Fitting a nanobody to the strands of an NPCBM/NEW2 domain

A site built largely from β-strands poses a double chemical problem. Its backbone groups need hydrogen-bond partners when water is displaced, and its nonpolar side chains need a matching shape to cover them. Here the site belongs to an NPCBM/NEW2 domain-containing protein from Streptomyces, and the binder is a 122-residue nanobody. All structures and binding outcomes below are computer predictions, not measurements.

Target sequence: MNSRSSVEIALNRQCTTFSAWAGVDGLSLFTDGAVRFSVYADGQRLWQSGALGYEDPAVAVQVSLAGRKSLRLVVEQAGPGRLPTLASWADAVISCR

Starting nanobody: QVQLVETGGGLVQAGGSLRLSCAASGNTSGITRYGWYRQAPGKQRELVAAIDIDGSITYADSVQGRFTISRDNAKNAVYLQMNSLTPEDTAVYFCNAQRRLSPSYKVRIEYWGQGTQVTVSS

The predicted pose of the binder on its target:
């Protein structure tokens, strides 16, 4: 059973790129949870991280959004357990025309 | 959707002045920051000046004291007054605007203008 959070953002075909750093906040030092980050556009998965814990370096993501109507950013637990780690998208930017 | 249009570029002698204007149109509610960037041939785009909605202003070290960013909320316009220009200021100048999508996710949306050429002759 996975804990999952997501946000969906309307793009209206007006945007070109999404970029961010995906990672687990260092304040999670005393948790052993892992998370997985995913980027979807119009229901299609464009990018997905591996399982990331607090000791893993943040992973850069950059994907094209050209022609896309919506963006969905997903963070979910990647393993057993219920407690979420402190995970976030850092420096997340959608560039639009 | 936000559209940004820069005007005011041109050719000017060293020591001269120019004032750049950026008009924002479309859904401009929620914009939290305007900025001016520049890009010289073969170089990376760099921040020149930015003004946040709370009035905080940032300048690149190379333009501090010579350039002034300002904003007219009624006109949805941002200006860059450029004084004491040198040939090193020659570049395409771009207007940038940023909107925070959601406080909870810290995702920003940014918009770029097409740019206006500034050429400073010696």
């Amino acid at each position: 059973m996975n804990s999952r959070s997501s946000v969906e953002i309307a793009l209206n075909r007006q945007c070109t790129t999404f970029s961010a750093w995906a990672g687990v906040d260092g304040l999670s030092l005393f948790t052993d949870g892992a998370v997985r980050f995913s980027v979807y556009a119009d229901g299609q998965r464009l990018w997905q991280s591996g399982a990331l814990g607090y000791e893993d370096p943040a992973v850069a993501v950059q994907v094209s959004l050209a022609g896309r109507k919506s963006l969905r950013l997903v963070v979910e637990q990647a393993g057993p357990g219920r407690l979420p780690t402190l995970a976030s998208w850092a420096d997340a930017v959608i560039s639009c025309r | 959707q936000v559209q940004l249009v820069e005007t005011g570029g041109g050719l000017v002698q060293a020591g001269g002045s120019l004032r750049l204007s950026c008009a924002a149109s479309g859904n401009t509610s929620g914009i939290t920051r305007y900025g001016w960037y520049r890009q010289a041939p073969g170089k990376q785009r760099e921040l020149v000046a930015a003004i946040d909605i709370d009035g905080s202003i940032t300048y690149a070290d190379s333009v501090q004291g010579r350039f002034t960013i300002s904003r007219d909320n009624a006109k949805n316009a941002v200006y860059l007054q450029m004084n004491s220009l040198t040939p090193e200021d020659t570049a395409v100048y771009f207007c940038n605007a940023q909107r925070r999508l959601s406080p909870s996710y810290k995702v920003r949306i940014e918009y770029w203008g097409q740019g206006t050429q500034v050429t400073v002759s010696s």

Numbering is sequential along each chain, with no antibody scheme. The target ends at residue 97, so higher numbers always belong to the binder.

The starting nanobody engages mainly through its CDR3 loop. The backbones of Arg108 and Glu110 hydrogen-bond, strand fashion, to the target's backbone at Ala92, Ile94 and Cys96, while Val107, Ile109 and Tyr111 lie against that stretch. Leu101 rests on the target's Ile9, and Tyr105 on its Ser6 and Val7. Each candidate is made from the best design so far, called the parent, and replaces it only if predicted to bind better.

The Y111L variant is predicted to bind the target about as well as the parent. Tyrosine lies against the target's Cys96, whereas leucine only grazes it, and Glu110 loses its hydrogen bond and packing with the target's Ser95. These contacts appear to count for little, and the parent stays.

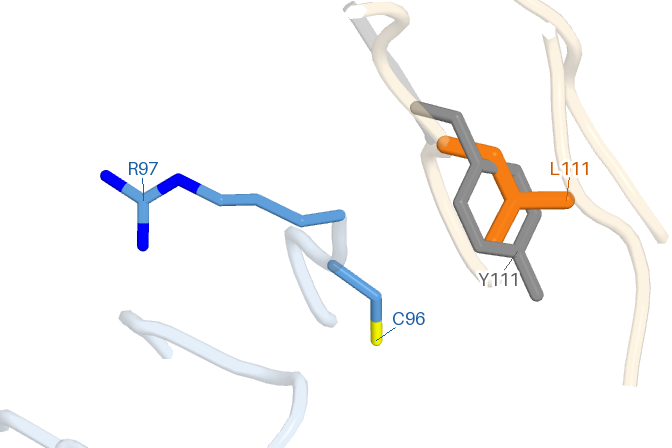
Y111L near Cys96 and Arg97, with the old side chain gray, the new one orange and target residues blue. Throughout, dashed lines are the polar contacts of just the one model drawn; the text counts only contacts that most of the models share.

For P103T, predicted affinity is improved. Proline has no lasting target contact, and threonine merely brushes the target's Val7. Tyr105, however, trades its hydrogen bond to the target's Ser6 backbone for bonds to Ser5 and now reaches Val75 and Trp89. Removing proline's rigid ring may let the loop settle differently. This candidate becomes the parent.

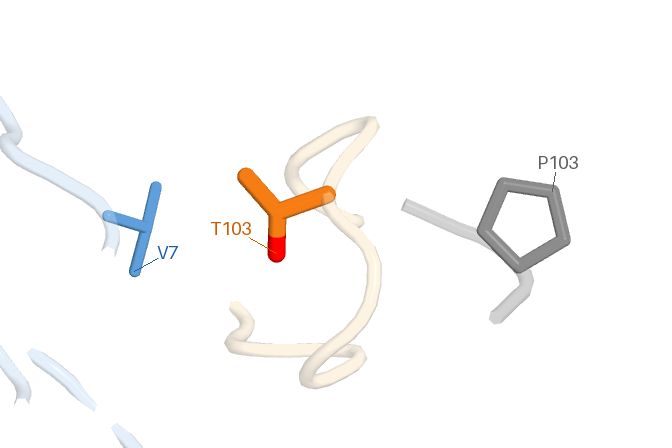
P103T beside the target's Val7, with the old binder laid onto the new pose.

K106R is expected to leave the strength of the complex essentially unchanged. Both side chains are long and positively charged, and both only skim the target's Ala92. The parent keeps lysine.

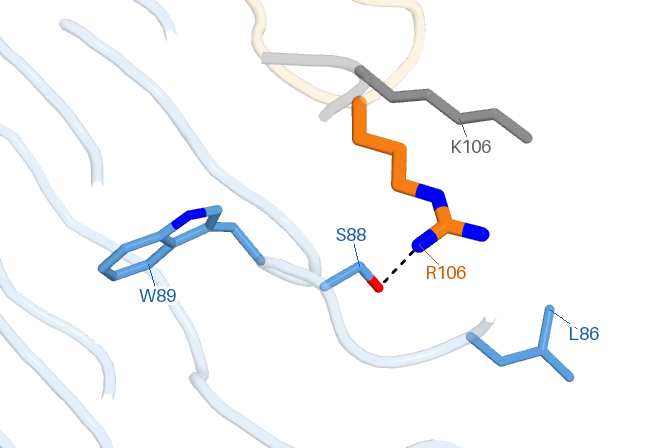
K106R with the target's Leu86, Ser88 and Trp89.

Introduce L101I and you get no real shift in predicted binding. Either isomer covers the target's Ile9, suggesting that this contact tolerates a moved branch point. Leucine stays.

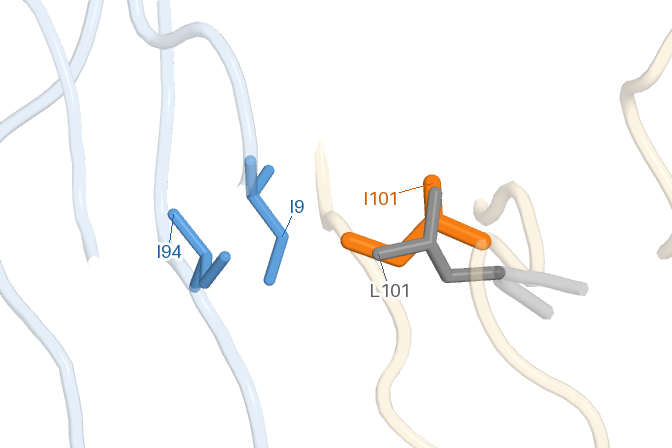
L101I with the target's Ile9 and Ile94.

Compared with the parent, the binder carrying Y105F shows little change in computed affinity. Without the hydroxyl, the hydrogen bonds to the target's Ser5 disappear, but the ring still lies against Ser6, Val7 and Trp89, touches Ser5, and exchanges Val75 for Leu73. Val107 also reaches the target's Ile9. Packing seems able to stand in for the polar bonds, and the parent is retained.

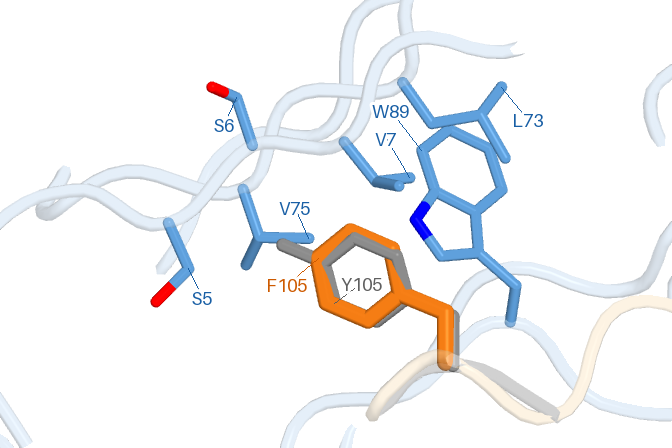
Y105F among the target's Ser5, Ser6, Val7, Leu73, Val75 and Trp89.

The I109W variant is predicted to bind worse. Tryptophan keeps isoleucine's contacts with the target's Ile94 and Cys96 and adds Ile9, Leu11 and Cys15, but Leu101 loses its hold on Ile9. The large ring may win its extra contacts by displacing a neighbour. Isoleucine stays.

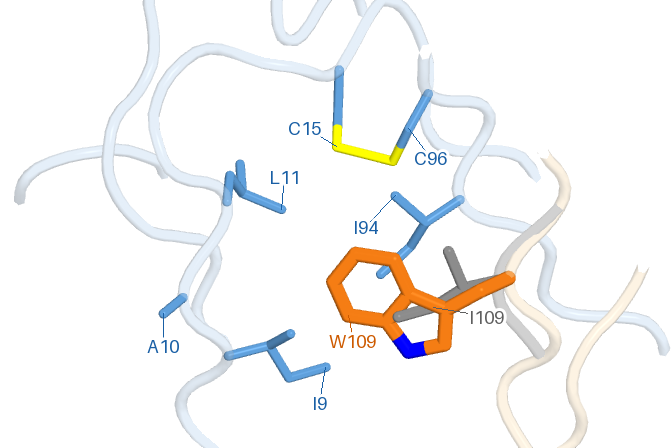
I109W with the target's Ile9, Leu11, Cys15, Ile94 and Cys96.

For I109P, predicted affinity is severely compromised. No reliable bound arrangement emerges, so there are no new contacts to inspect. Position 109 sits between the residues that pair with the target's backbone, and proline plausibly distorts that strand. The candidate is dropped.

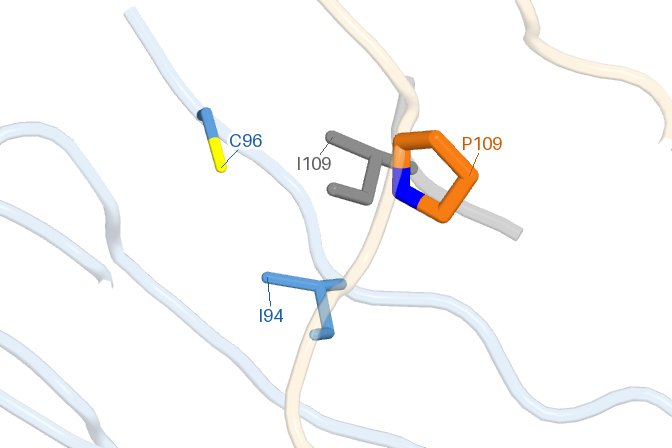
I109P laid onto the parent's pose, beside the target's Ile94 and Cys96.

Together, T103A, Y105A and I109Y are expected to weaken the complex. Neither alanine holds a target contact, which empties the patch around the target's Val7, Val75 and Trp89. Tyr109 adds the target's Ile9 to Ile94 and Cys96, and the binder's Gln1 gains a hydrogen bond to the target's Gln14. Losing the ring at 105 is a likely cost, but the mutations cannot be judged separately, and none is kept.

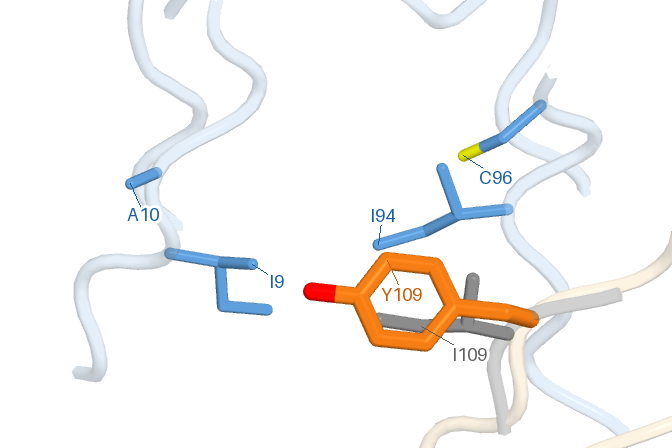
I109Y with the target's Ile9, Ala10, Ile94 and Cys96.

Introduce V107Y and you get a steep decline in predicted binding. Valine sits against the target's Ala92 and Ile94, right beside the paired backbones, while the tyrosine variant cannot be placed with confidence. There is probably too little room for a ring, and the parent stands.

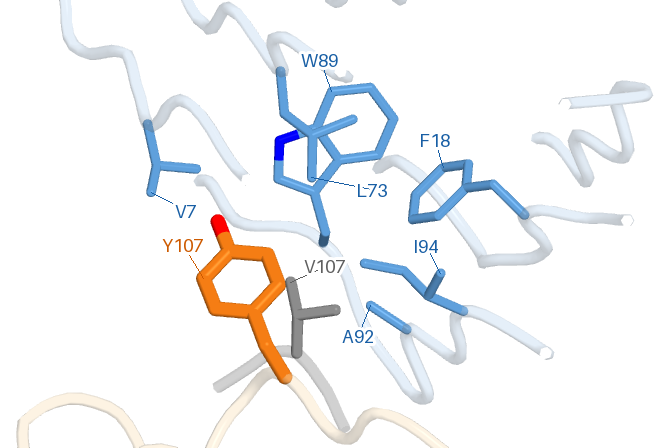
V107Y with the target's Val7, Phe18, Leu73, Trp89, Ala92 and Ile94.

Relative to the parent, the binder carrying S104I shows a gain in modelled affinity. Serine makes no persistent contact, but isoleucine settles on the target's Val7, and Thr103 now packs there too. Shielding this nonpolar side chain from water plausibly explains the gain. S104I joins P103T in the parent.

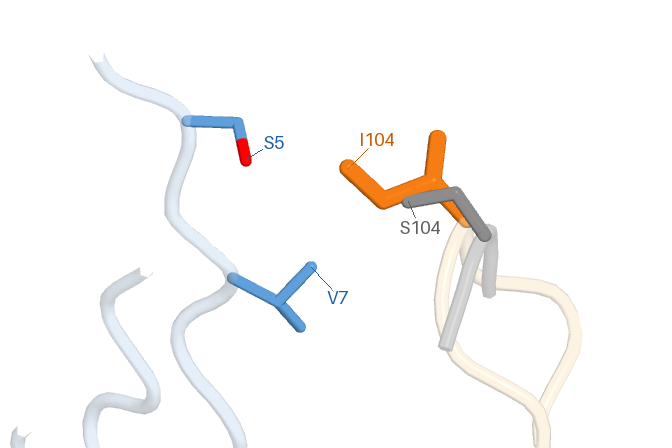
S104I with the target's Ser5 and Val7.

The variant combining I104M, K106R and R108S is predicted to bind worse. Met104 and Thr103 come away from the target's Val7, and Tyr105 leaves its Val75 and Trp89 while gaining contact with Ser6. Arg106 only skims the surface, and Ser108 preserves the backbone bonds, which need no particular side chain. Lost nonpolar packing may be responsible, though no single mutation can be blamed. All three are discarded.

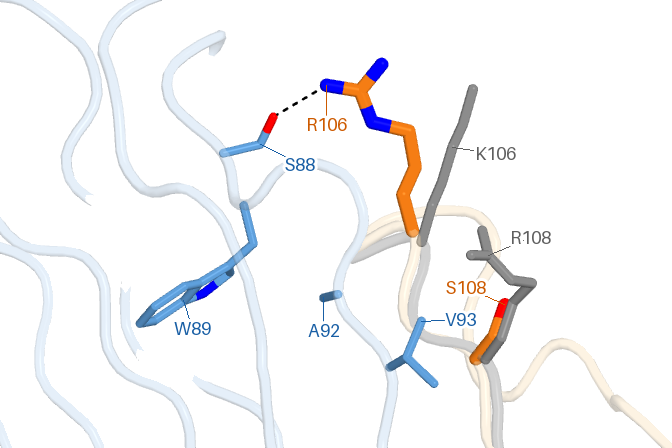
R108S and K106R with the target's Ser88, Trp89, Ala92 and Val93.

With T103V, predicted affinity is reduced. Valine has nearly threonine's shape, yet neither it nor Ile104 stays on the target's Val7, and a new bond from Tyr105 to the target's Ser6 backbone does not compensate. Threonine's hydroxyl may help position the loop. The parent is unchanged.

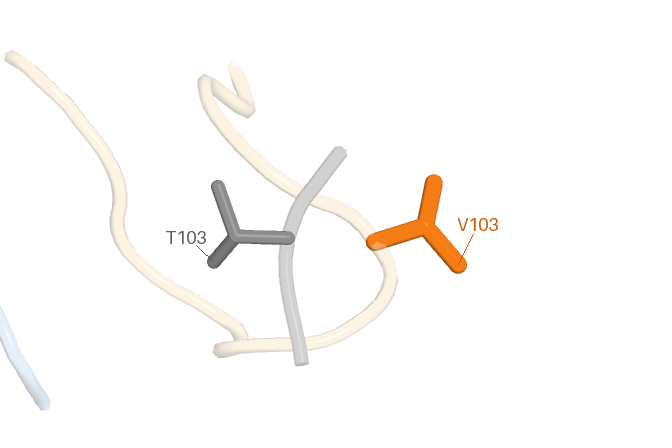
T103V, with the old binder laid onto the new pose.

T103S is expected to weaken the complex as well. Serine keeps the hydroxyl but lacks the methyl group, and again positions 103 and 104 both let go of the target's Val7. Taken with valine, this suggests that the loop benefits from threonine's hydroxyl and branched shape together. Thr103 remains.

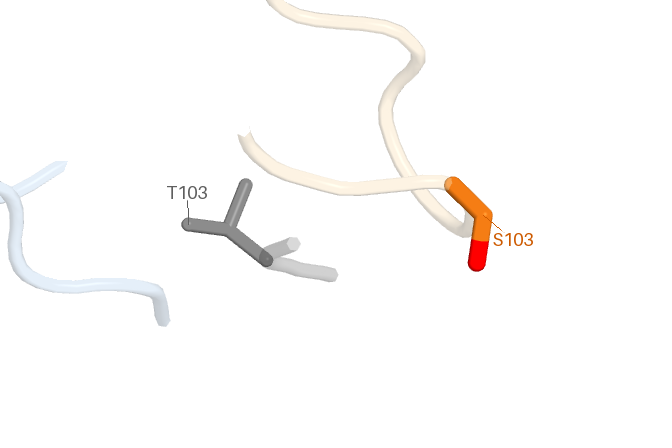
T103S, with the old binder superimposed on the new pose.

Introduce L101F and you get a decline in computed binding. Phenylalanine still covers the target's Ile9, and the Gly113 backbone gains a hydrogen bond to the target's Arg97, but Thr103 and Ile104 lose Val7. The bulkier ring may shift the loop, so a contact preserved locally can hide a cost elsewhere. Leucine is kept.

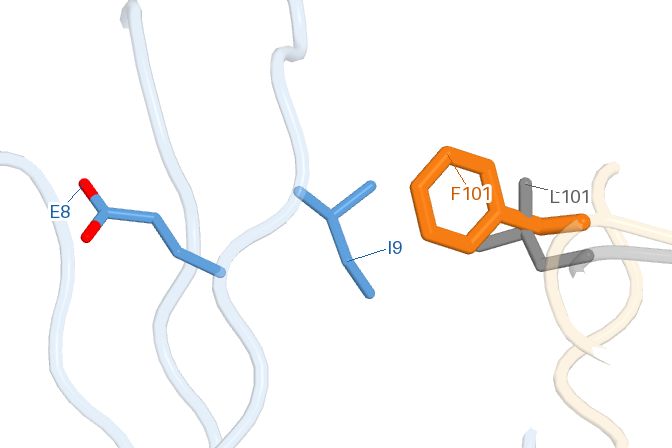
L101F with the target's Glu8 and Ile9.

Against the parent, the binder carrying Y105W shows a gain in predicted affinity. Tryptophan gives up the hydrogen bond to the target's Ser5, retains Val7, Leu73, Val75 and Trp89, and spreads onto Ser5, Ser6 and Ser88. As the phenylalanine candidate suggests, the hydroxyl seems dispensable, and this broad, largely nonpolar patch appears to reward a larger ring. Trp105 enters the parent.

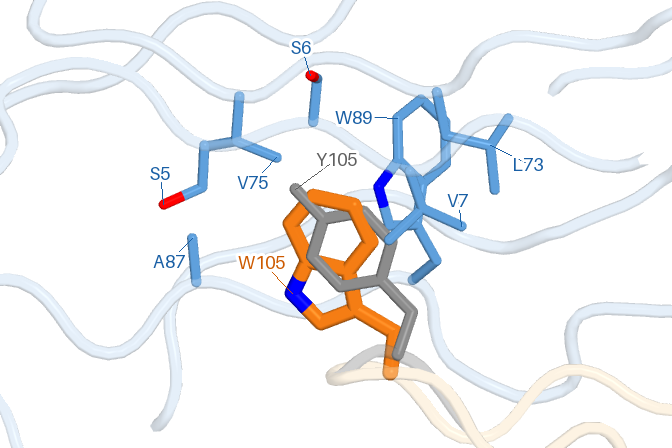
Y105W among the target's Ser5, Ser6, Val7, Leu73, Val75 and Trp89.

The variant with V107I, R108W and I109Y is predicted to bind far worse. In the parent, these positions pair with the target's backbone and cover its Ala92, Val93, Ile94 and Cys96, but the candidate has no dependable placement. Enlarging three consecutive side chains may crowd the strand, although contacts cannot confirm this. The parent stays.

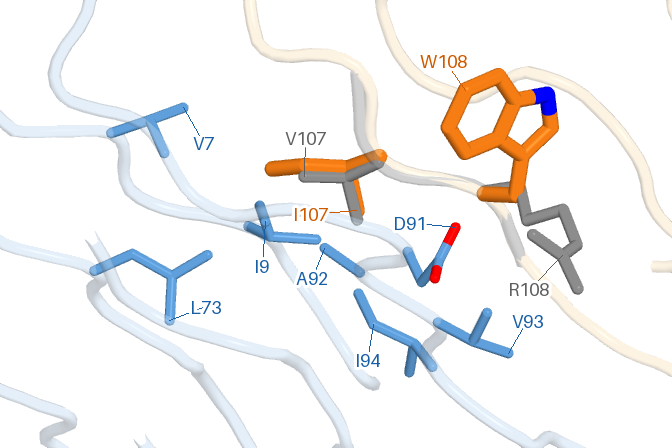
V107I and R108W with the target's Ile9, Leu73, Ala92, Val93 and Ile94.

For Q98V, S102K and V107I together, predicted affinity is improved. Positions 98 and 102 have no stable target contact before or after. Ile107 keeps the target's Ile94 and trades Ala92 for Ile9 and Leu73, a plausible benefit of one extra carbon among aliphatic neighbours. No candidate isolates it, however, and the other mutations could act through loop shape. All three pass into the parent.

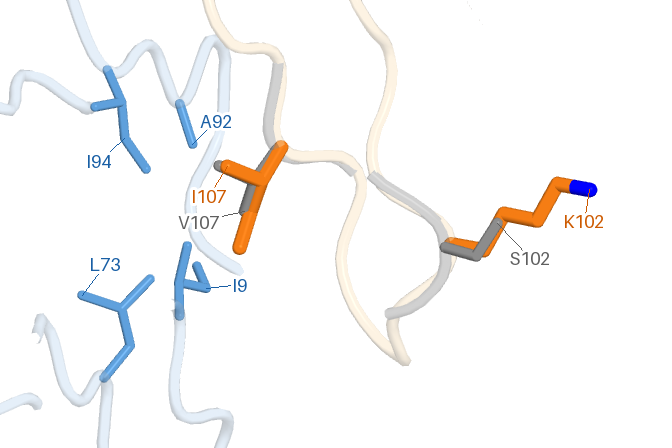
V107I and S102K with the target's Ile9, Leu73, Ala92 and Ile94.

Introduce I109V and you get no appreciable shift in modelled binding. Valine still covers the target's Ile94 and Cys96, though Arg108 slips off the target's Val93. A smaller branched hydrocarbon seems sufficient, but without a gain the parent keeps isoleucine.

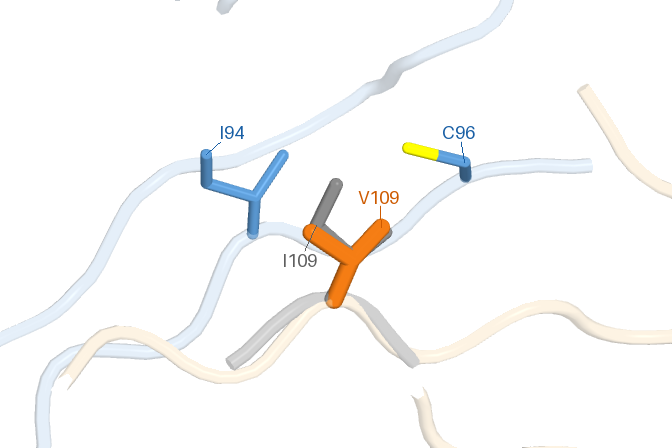
I109V with the target's Ile94 and Cys96.

Compared with the parent, the binder carrying I109S shows a loss of predicted affinity. Serine only grazes the target's Ile94 and leaves Cys96. New contacts from the binder's Val2 backbone and Tyr111 to the target's Gln14 do not offset this. Serine is probably too small and polar for this spot, and is not kept.

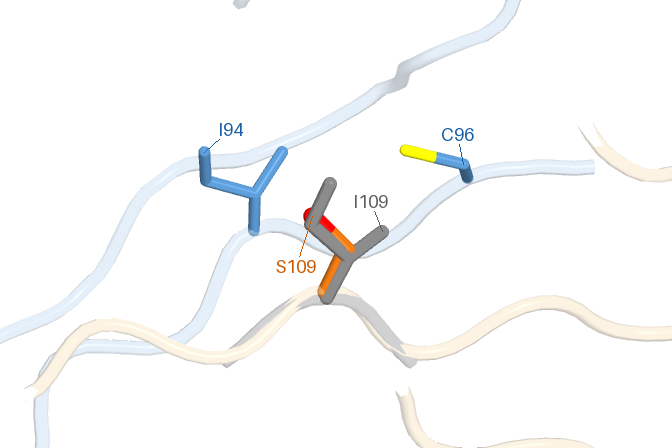
I109S with the target's Ile94 and Cys96.

The best design overall carries Q98V, S102K, P103T, S104I, Y105W and V107I. It is predicted to bind far better than the starting nanobody, with a confidently modelled interface.

Final sequence: QVQLVETGGGLVQAGGSLRLSCAASGNTSGITRYGWYRQAPGKQRELVAAIDIDGSITYADSVQGRFTISRDNAKNAVYLQMNSLTPEDTAVYFCNAVRRLKTIWKIRIEYWGQGTQVTVSS

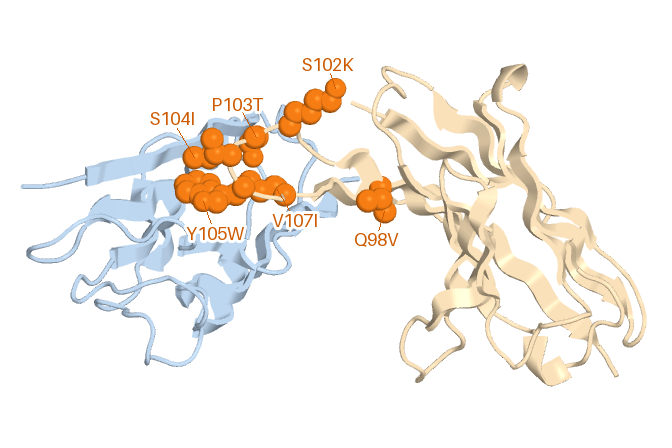
The final complex, with the target pale blue, the binder pale orange and side chains that differ from the start as orange spheres.

For this target, the predictions favor a paired strand flanked by well-fitted nonpolar side chains. The backbones of the binder's Arg108, Glu110 and Trp112 bond to the target along Ala92, Ile94 and Cys96. Beside them, branched aliphatic residues do best, with isoleucine at 107 in the best design and either isoleucine or valine at 109. Position 101 takes leucine or isoleucine over the target's Ile9. The place for a large ring is 105, where tryptophan spans the target's Val7, Leu73, Val75 and Trp89, while Thr103 and Ile104 close over Val7.

The predictions disfavor tyrosine at 107, phenylalanine at 101, valine or serine at 103, and proline, tryptophan or serine at 109. They also argue against changes that pull positions 103 and 104 off the target's Val7, even when a hydrogen bond appears elsewhere.